# Tuning an antibody against a DUF4326 protein

The starting design is an antibody Fv that rests against a largely loop-built surface of a DUF4326 domain-containing protein from Hyphomicrobiales.

Starting design: VH: DVQLKQSGSSLVQPSQSLSVTCTVSGFSLTEHNVHWVRQSPGKGLEWLGVIYSLNFPIYNAAFISRLSITKDNSKSQVFFKMNSLQARDTAIYYCAREDIENNNFPKIDYWGQGTSVTVSS VL: DIQVTQTPSSLSASLGGKVTITCKTSQDIDGNIAWYQHKPGKGPRLLIHYADELQPGIPSRFSGSGSGRDYSFSISNLEPEDIATYYCLQMDLVSTFGGGTKLEIK

Target: MTKPVRLQLSRSKGFDLQAASRAANGLPAVNVARPTLFGNPFIHHDPAAAVEAYRRHCEGGTKVFEMGPGKLQFAQNVHRNSLHHAWSEWLRTEGLPALRGKNLACWCKPEVPCHADVLLELANRPQCDEMK

Predicted starting complex, target first:
Amino acid sequence: MTKPVRLQLSRSKGFDLQAASRAANGLPAVNVARPTLFGNPFIHHDPAAAVEAYRRHCEGGTKVFEMGPGKLQFAQNVHRNSLHHAWSEWLRTEGLPALRGKNLACWCKPEVPCHADVLLELANRPQCDEMK
Amino acid sequence: DVQLKQSGSSLVQPSQSLSVTCTVSGFSLTEHNVHWVRQSPGKGLEWLGVIYSLNFPIYNAAFISRLSITKDNSKSQVFFKMNSLQARDTAIYYCAREDIENNNFPKIDYWGQGTSVTVSS
Amino acid sequence: DIQVTQTPSSLSASLGGKVTITCKTSQDIDGNIAWYQHKPGKGPRLLIHYADELQPGIPSRFSGSGSGRDYSFSISNLEPEDIATYYCLQMDLVSTFGGGTKLEIK
């Protein structure tokens, strides 16, 4: 059973995400960076804080707003409260199933916290009987 | 043979609704996103929204209260509906494909022929 | 909302010359910008995506550059078929076109 992993996108000439993904572990890949529907809309100087906001956004219960420099901000108004609910429900029912078993790619360096790690965890959760 | 074919031009009365159907061929709506864009004399090109392959629409904030984008994957059709049209909504409306087959750099590459909409007084 | 300011709104240039069009954004967009050519009666034509990636079949006299909030598009060795209106498109979940640049060739 091959474990899906996070991959780093590259602007290097000739970079091919699917080729890099197959070379890593044989799995197909999905780009989850902005501007894809899976992108992290939260901006913070501390990447871990932006990723934590993303996790709460995926869970459907978090409301956030722009508060100024050094605070959590929305990059896009598309994640206003009512759309946030629709997106998080869509993510559970359609988005995460589409990501299951696939490597997820973003621009973040491997050692930096990334919203792709949240998506890997959520998309590849064990089924009910597998949690034990 | 990527193609997006739009329903024909319309003359619309003020306060009425616009419906445009975009019928696609050469690609699957389950694998590609479709955008809607309009060109008006006063504003040039204006992005209106997108319907993602995974059935989620995103709208320009200025239009979200009166715009609906839906699709039927089995019919290869995307449906654009905008309510409460006024004179400022006179424009050419386009549907366009976002290419995601080489998932490195998504891009809007193929466009429909356009649907000319005139809102009469 | 991300705001996009495209300048200039119009240009006039000679055949064989070079023009440069700029787009500035209200936030860093990490190169998520495309450049389009639009001629009357036709749909827009993608020239460059992801700031500097030339589309297959587009001549190398078209180029893009930039980073952060500042992006540029250039056409060198201008030809008569380059008469068009040019737009940048900032791409995110919500996308925004620049105001356009009408290019005329004398």

Heavy- and light-chain residues carry the prefixes H: and L:, target residues have none, and numbering is sequential along each chain. All structures and binding effects here are computed, not measured.

In CDR-H2, H:Y52, H:L54, H:F56 and H:I58 cover a hydrophobic patch that includes L37, F38, W87 and W90. CDR-H3 reaches L17, N31 and W107, while the light chain meets R11, R34, P35 and the stretch around Q76 and V78.

## 1. H:N55G, L:M91V and L:D92G

H:N55 grazes W90 and E94, L:M91 brushes P35, and L:D92 forms a salt bridge with R34 and a hydrogen bond with Q76. What do smaller side chains do here?

Prediction: The variant ranks far worse than the start and is dropped. L:V91 rests on P35, but H:G55 has no lasting contact and L:G92 loses both polar links. That loss, or glycine's flexibility, may be responsible.

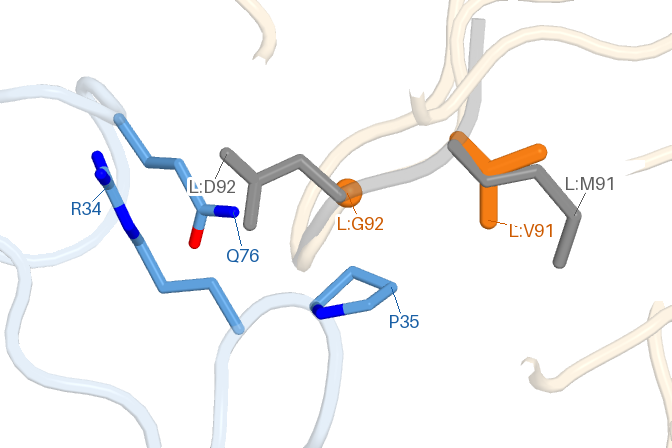
L:D92G and L:M91V near R34, P35 and Q76, with old side chains gray, new ones orange and target residues blue. These views use one predicted model apiece and draw its polar contacts as dashes; the text follows the consensus of the predictions, so the two can differ.

## 2. H:N104P and L:M91V

H:N104 lies against L17 and makes a backbone hydrogen bond to N31, while L:M91 skims P35. How do proline and valine fare?

Prediction: The predicted effect is positive, making this the best design so far. The pose shifts, H:P104 settles against L9 and W107, L:V91 makes no stable contact, and L:D92 loses its bridge to R34. Proline may stiffen the loop and suit these nonpolar neighbors, though its contribution is not isolated.

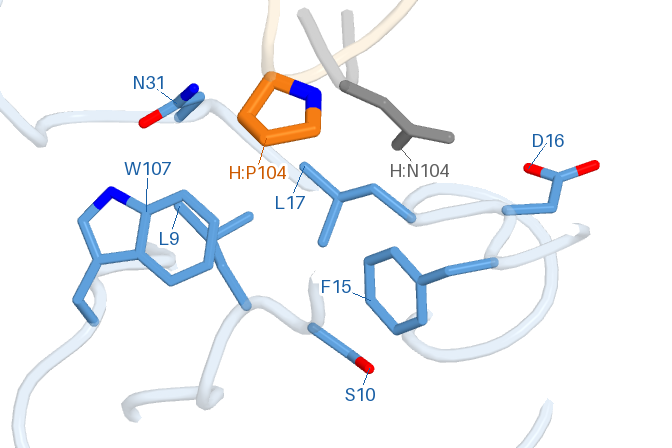
H:N104P with L9, L17, N31 and W107.

## 3. H:L54N and L:V94D

H:L54 nestles among F38, W90 and A98, with a backbone hydrogen bond to W90. L:V94 only brushes N77. What happens when both turn polar?

Prediction: The pair is predicted to destabilize the complex greatly and is discarded. No reliable pose emerges, so new contacts are unknown. Asparagine plausibly suits the hydrophobic patch poorly, but the added charge may also matter.

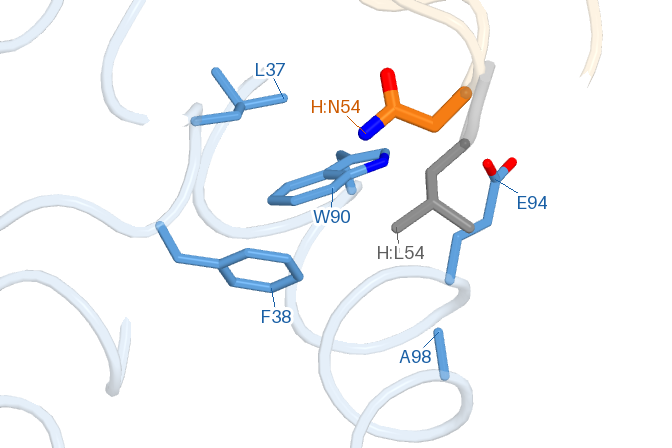
H:L54N beside F38, W90 and A98.

## 4. H:P57K and L:D30E

Neither H:P57 nor L:D30 touches the target consistently. Does replacing them matter?

Prediction: The variant ranks higher, and both mutations are kept. L:E30 forms a salt bridge with R34, probably because glutamate reaches one carbon farther. H:K57 stays out of contact, while L:Q27 gains hydrogen bonds to the backbone of F74 and A75.

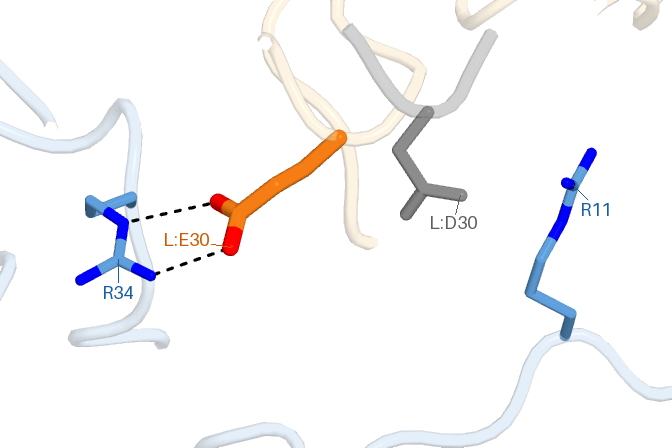
L:D30E with R11 and R34.

## 5. H:L54V and H:F56P

H:L54 contacts F38, W90 and A98, and H:F56 touches L37, L83, A86, W87 and W90. Can other nonpolar residues stand in?

Prediction: These mutations are predicted to diminish binding sharply, and neither is kept. The antibody cannot be placed with confidence. Both replacements may be too small for the patch, and proline could distort the loop.

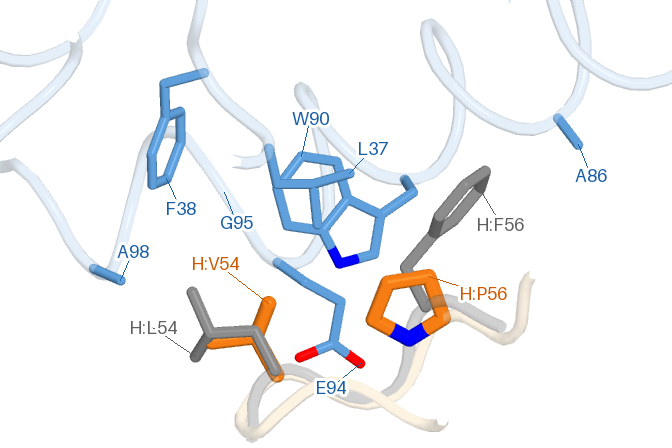
H:L54V and H:F56P, laid onto the earlier design's pose, near L37, F38 and W90.

## 6. H:F56V, L:Y50Q and L:E53D

H:F56 spans the hydrophobic patch, L:Y50 leans on R11, and L:E53 pairs with that arginine's charge. What follows from shrinking all three?

Prediction: The variant ranks far lower and is set aside. In a shifted pose, H:V56 retains only L37 and W90, L:Q50 hydrogen-bonds to R11, and L:D53 loses the salt bridge. Reduced aromatic packing is a likely cause, though the mutations cannot be separated.

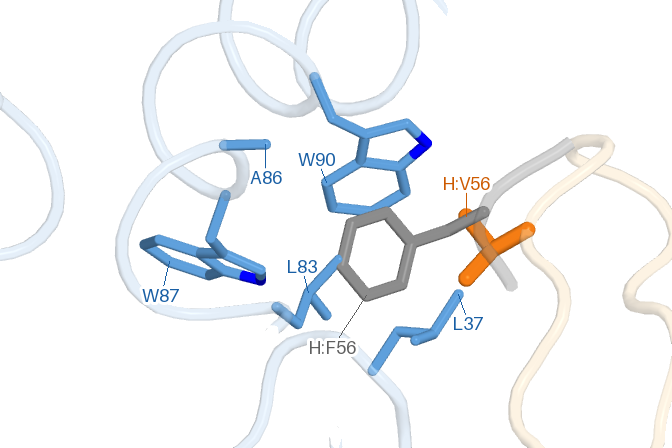
H:F56V among L37, L83, A86, W87 and W90.

## 7. H:H32Y and L:D92S

H:H32 has no regular target partner, while L:D92 lies against Q76 and hydrogen-bonds to it. How do tyrosine and serine compare?

Prediction: The ranking is essentially unchanged, so the best design so far stands. H:Y32 finds no partner either, and L:S92 merely skims P35, Q76 and N77. The bond to Q76 appears dispensable.

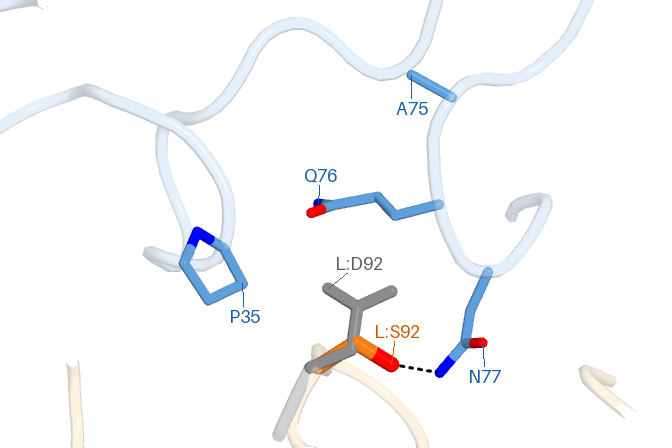
L:D92S near P35, Q76 and N77.

## 8. H:I100N, H:E101Y and H:P106T

In CDR-H3, H:I100 and H:E101 make no lasting contact, and H:P106 rests on P35. What does reworking this loop do?

Prediction: The trio is predicted to boost binding and is carried forward. H:Y101 lies against Q18 and makes a backbone hydrogen bond to it, H:N100 grazes N31 and T36, and H:T106 keeps P35. Nearby, H:N102 bonds backbone to backbone with L17, and H:P104 picks up L9 and F15. The gain probably reflects a closer fit of the whole loop.

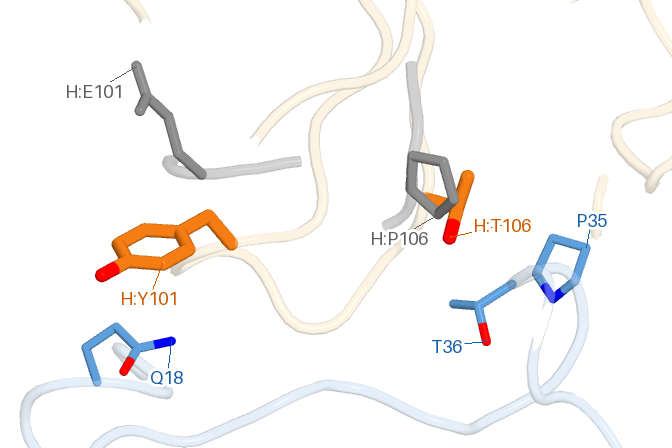
H:E101Y and H:P106T with Q18, P35 and T36.

## 9. L:E53I and L:D92S

L:E53 forms a salt bridge with R11, and L:D92 touches Q76. What comes of removing both charges?

Prediction: The predicted effect is neutral, and neither mutation is adopted. L:I53 disengages, L:S92 only brushes P35 and N77, and L:D52 also loses its bridge to R11. These ion pairs seem to add little, perhaps because water competes for them.

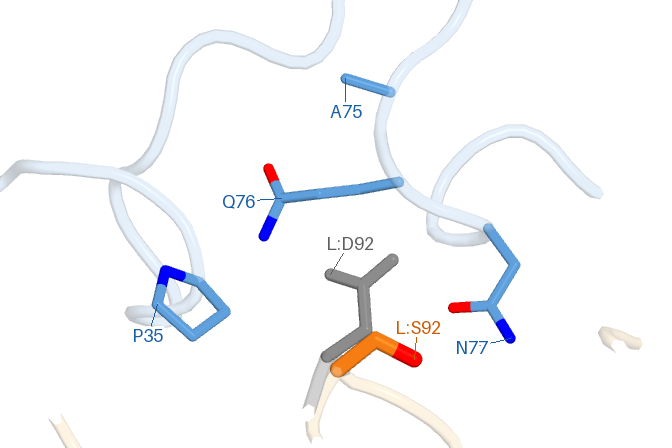
L:D92S beside P35, Q76 and N77.

## 10. H:F56E and H:N100Y

H:F56 sits against L37, A86, W87 and W90, whereas H:N100 just reaches N31 and T36. What if one site loses an aromatic ring and the other gains one?

Prediction: The predicted effect is strongly negative, so the variant is dropped. H:Y100 meets T36, but H:E56 retains only L37 and W90. Placing a charge in the hydrophobic patch is the likeliest cost.

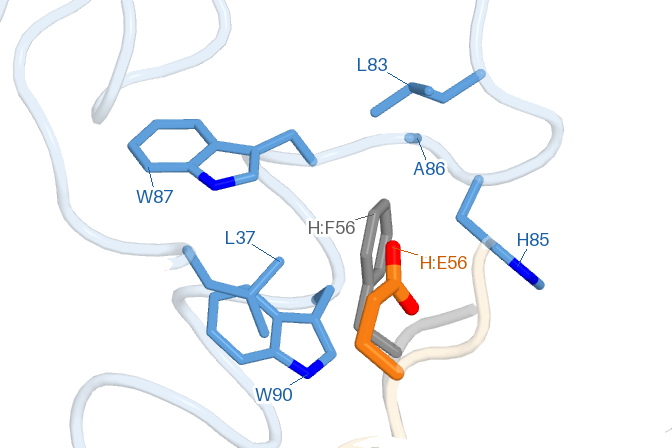
H:F56E with L37, A86, W87 and W90.

## 11. H:N100L, H:N102W and L:L93I

H:N100 grazes N31 and T36, H:N102 touches D16 and Q18 while bonding to the L17 backbone, and L:L93 contacts L37, Q76 and V78. How does a more hydrophobic set fare?

Prediction: It ranks worse and is not kept. H:L100 loses contact and L:I93 gives up Q76. H:W102 and H:Y101 now meet V30, abandoning D16, L17 and Q18. Tryptophan's bulk may push the loop out of register.

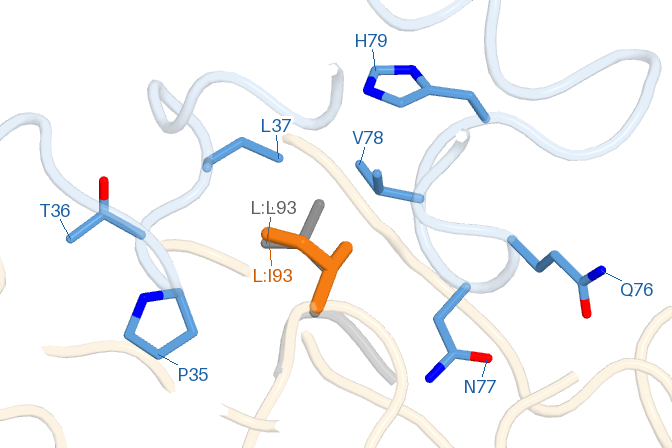
L:L93I near L37, Q76 and V78.

## 12. H:L54P and H:N100Y

H:L54 fits against F38, W90 and A98, and H:N100 lightly touches N31 and T36. What do proline and tyrosine bring?

Prediction: Together they are predicted to destabilize the complex, and the best design so far remains. H:P54 keeps its packing and backbone bond with W90 but loses F38 and A98. H:Y100 meets N31, and H:T106 leaves P35. Thinner coverage of the hydrophobic patch may explain the decline.

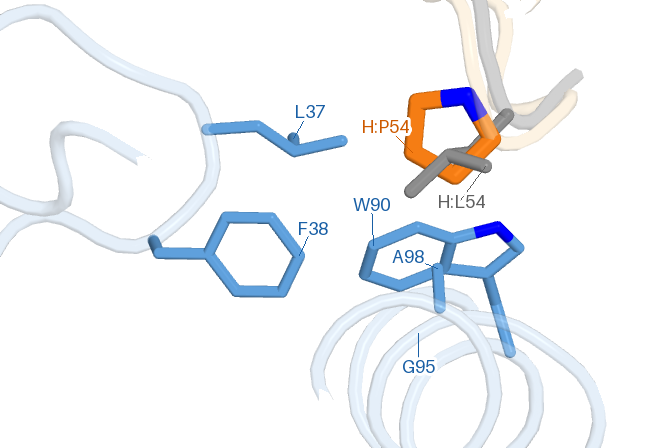
H:L54P beside F38, W90 and A98.

## 13. H:N102A and L:V94F

H:N102 contacts D16, Q18 and the L17 backbone, while L:V94 has no steady partner. What results from trimming one and enlarging the other?

Prediction: The variant ranks about level and is not adopted. H:A102 keeps only the backbone bond, and L:F94 reaches V78 and L83. The asparagine side chain may be unimportant, or a loss and a gain may cancel.

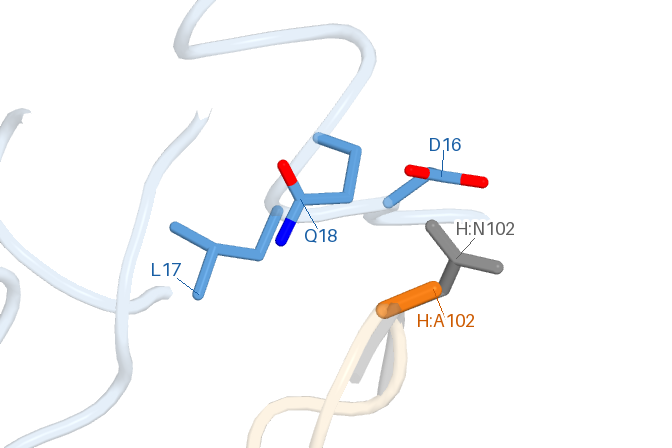
H:N102A with D16, L17 and Q18.

## 14. L:N32Y and L:E53I

L:N32 rests on P35, and L:E53 pairs with R11. Do tyrosine and isoleucine shift the balance?

Prediction: Predicted binding hardly changes, and neither mutation is retained. L:Y32 lies against R34 and P35 and hydrogen-bonds to the R34 backbone, while L:I53 and L:Y50 lose R11. These changes may be minor or may offset each other.

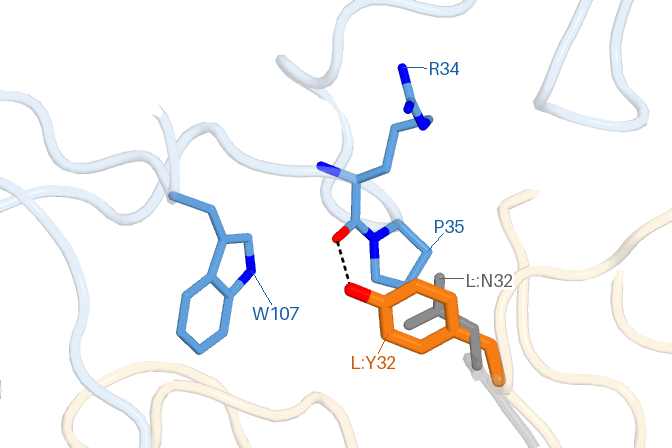
L:N32Y near R34, P35 and W107.

## What this target wants from a binder

Variant 8 is the overall best, ranking far higher than the start with a confidently predicted interface. It carries H:P57K, H:I100N, H:E101Y, H:N104P, H:P106T, L:D30E and L:M91V.

Final design: VH: DVQLKQSGSSLVQPSQSLSVTCTVSGFSLTEHNVHWVRQSPGKGLEWLGVIYSLNFKIYNAAFISRLSITKDNSKSQVFFKMNSLQARDTAIYYCAREDNYNNPFTKIDYWGQGTSVTVSS VL: DIQVTQTPSSLSASLGGKVTITCKTSQDIEGNIAWYQHKPGKGPRLLIHYADELQPGIPSRFSGSGSGRDYSFSISNLEPEDIATYYCLQVDLVSTFGGGTKLEIK

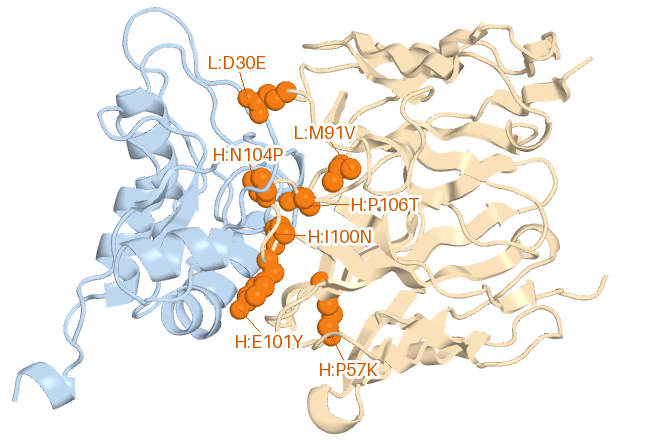
The final complex, with the target pale blue, the binder pale orange and side chains that differ from the start as orange spheres.

Because mutations come in groups, preferences at single positions are inferences. The predictions most consistently favor large hydrophobic side chains on the patch around L37, F38 and W90: leucine at H:54 and phenylalanine at H:56. Every variant with a smaller, polar or charged residue at either site ranks lower.

They also favor a CDR-H3 with proline at H:104 against L9, F15 and W107, tyrosine at H:101 against Q18, and a compact residue at H:102 that preserves the backbone bond to L17. Bulk at H:102 appears best avoided.

In the light chain, the predictions favor glutamate at L:30, within reach of R34. The charges at L:53 and L:92 look optional in the later designs, though glycine at L:92 remains suspect. Extra aromatic contacts at L:32 or L:94 bring no net predicted gain in the combinations tried.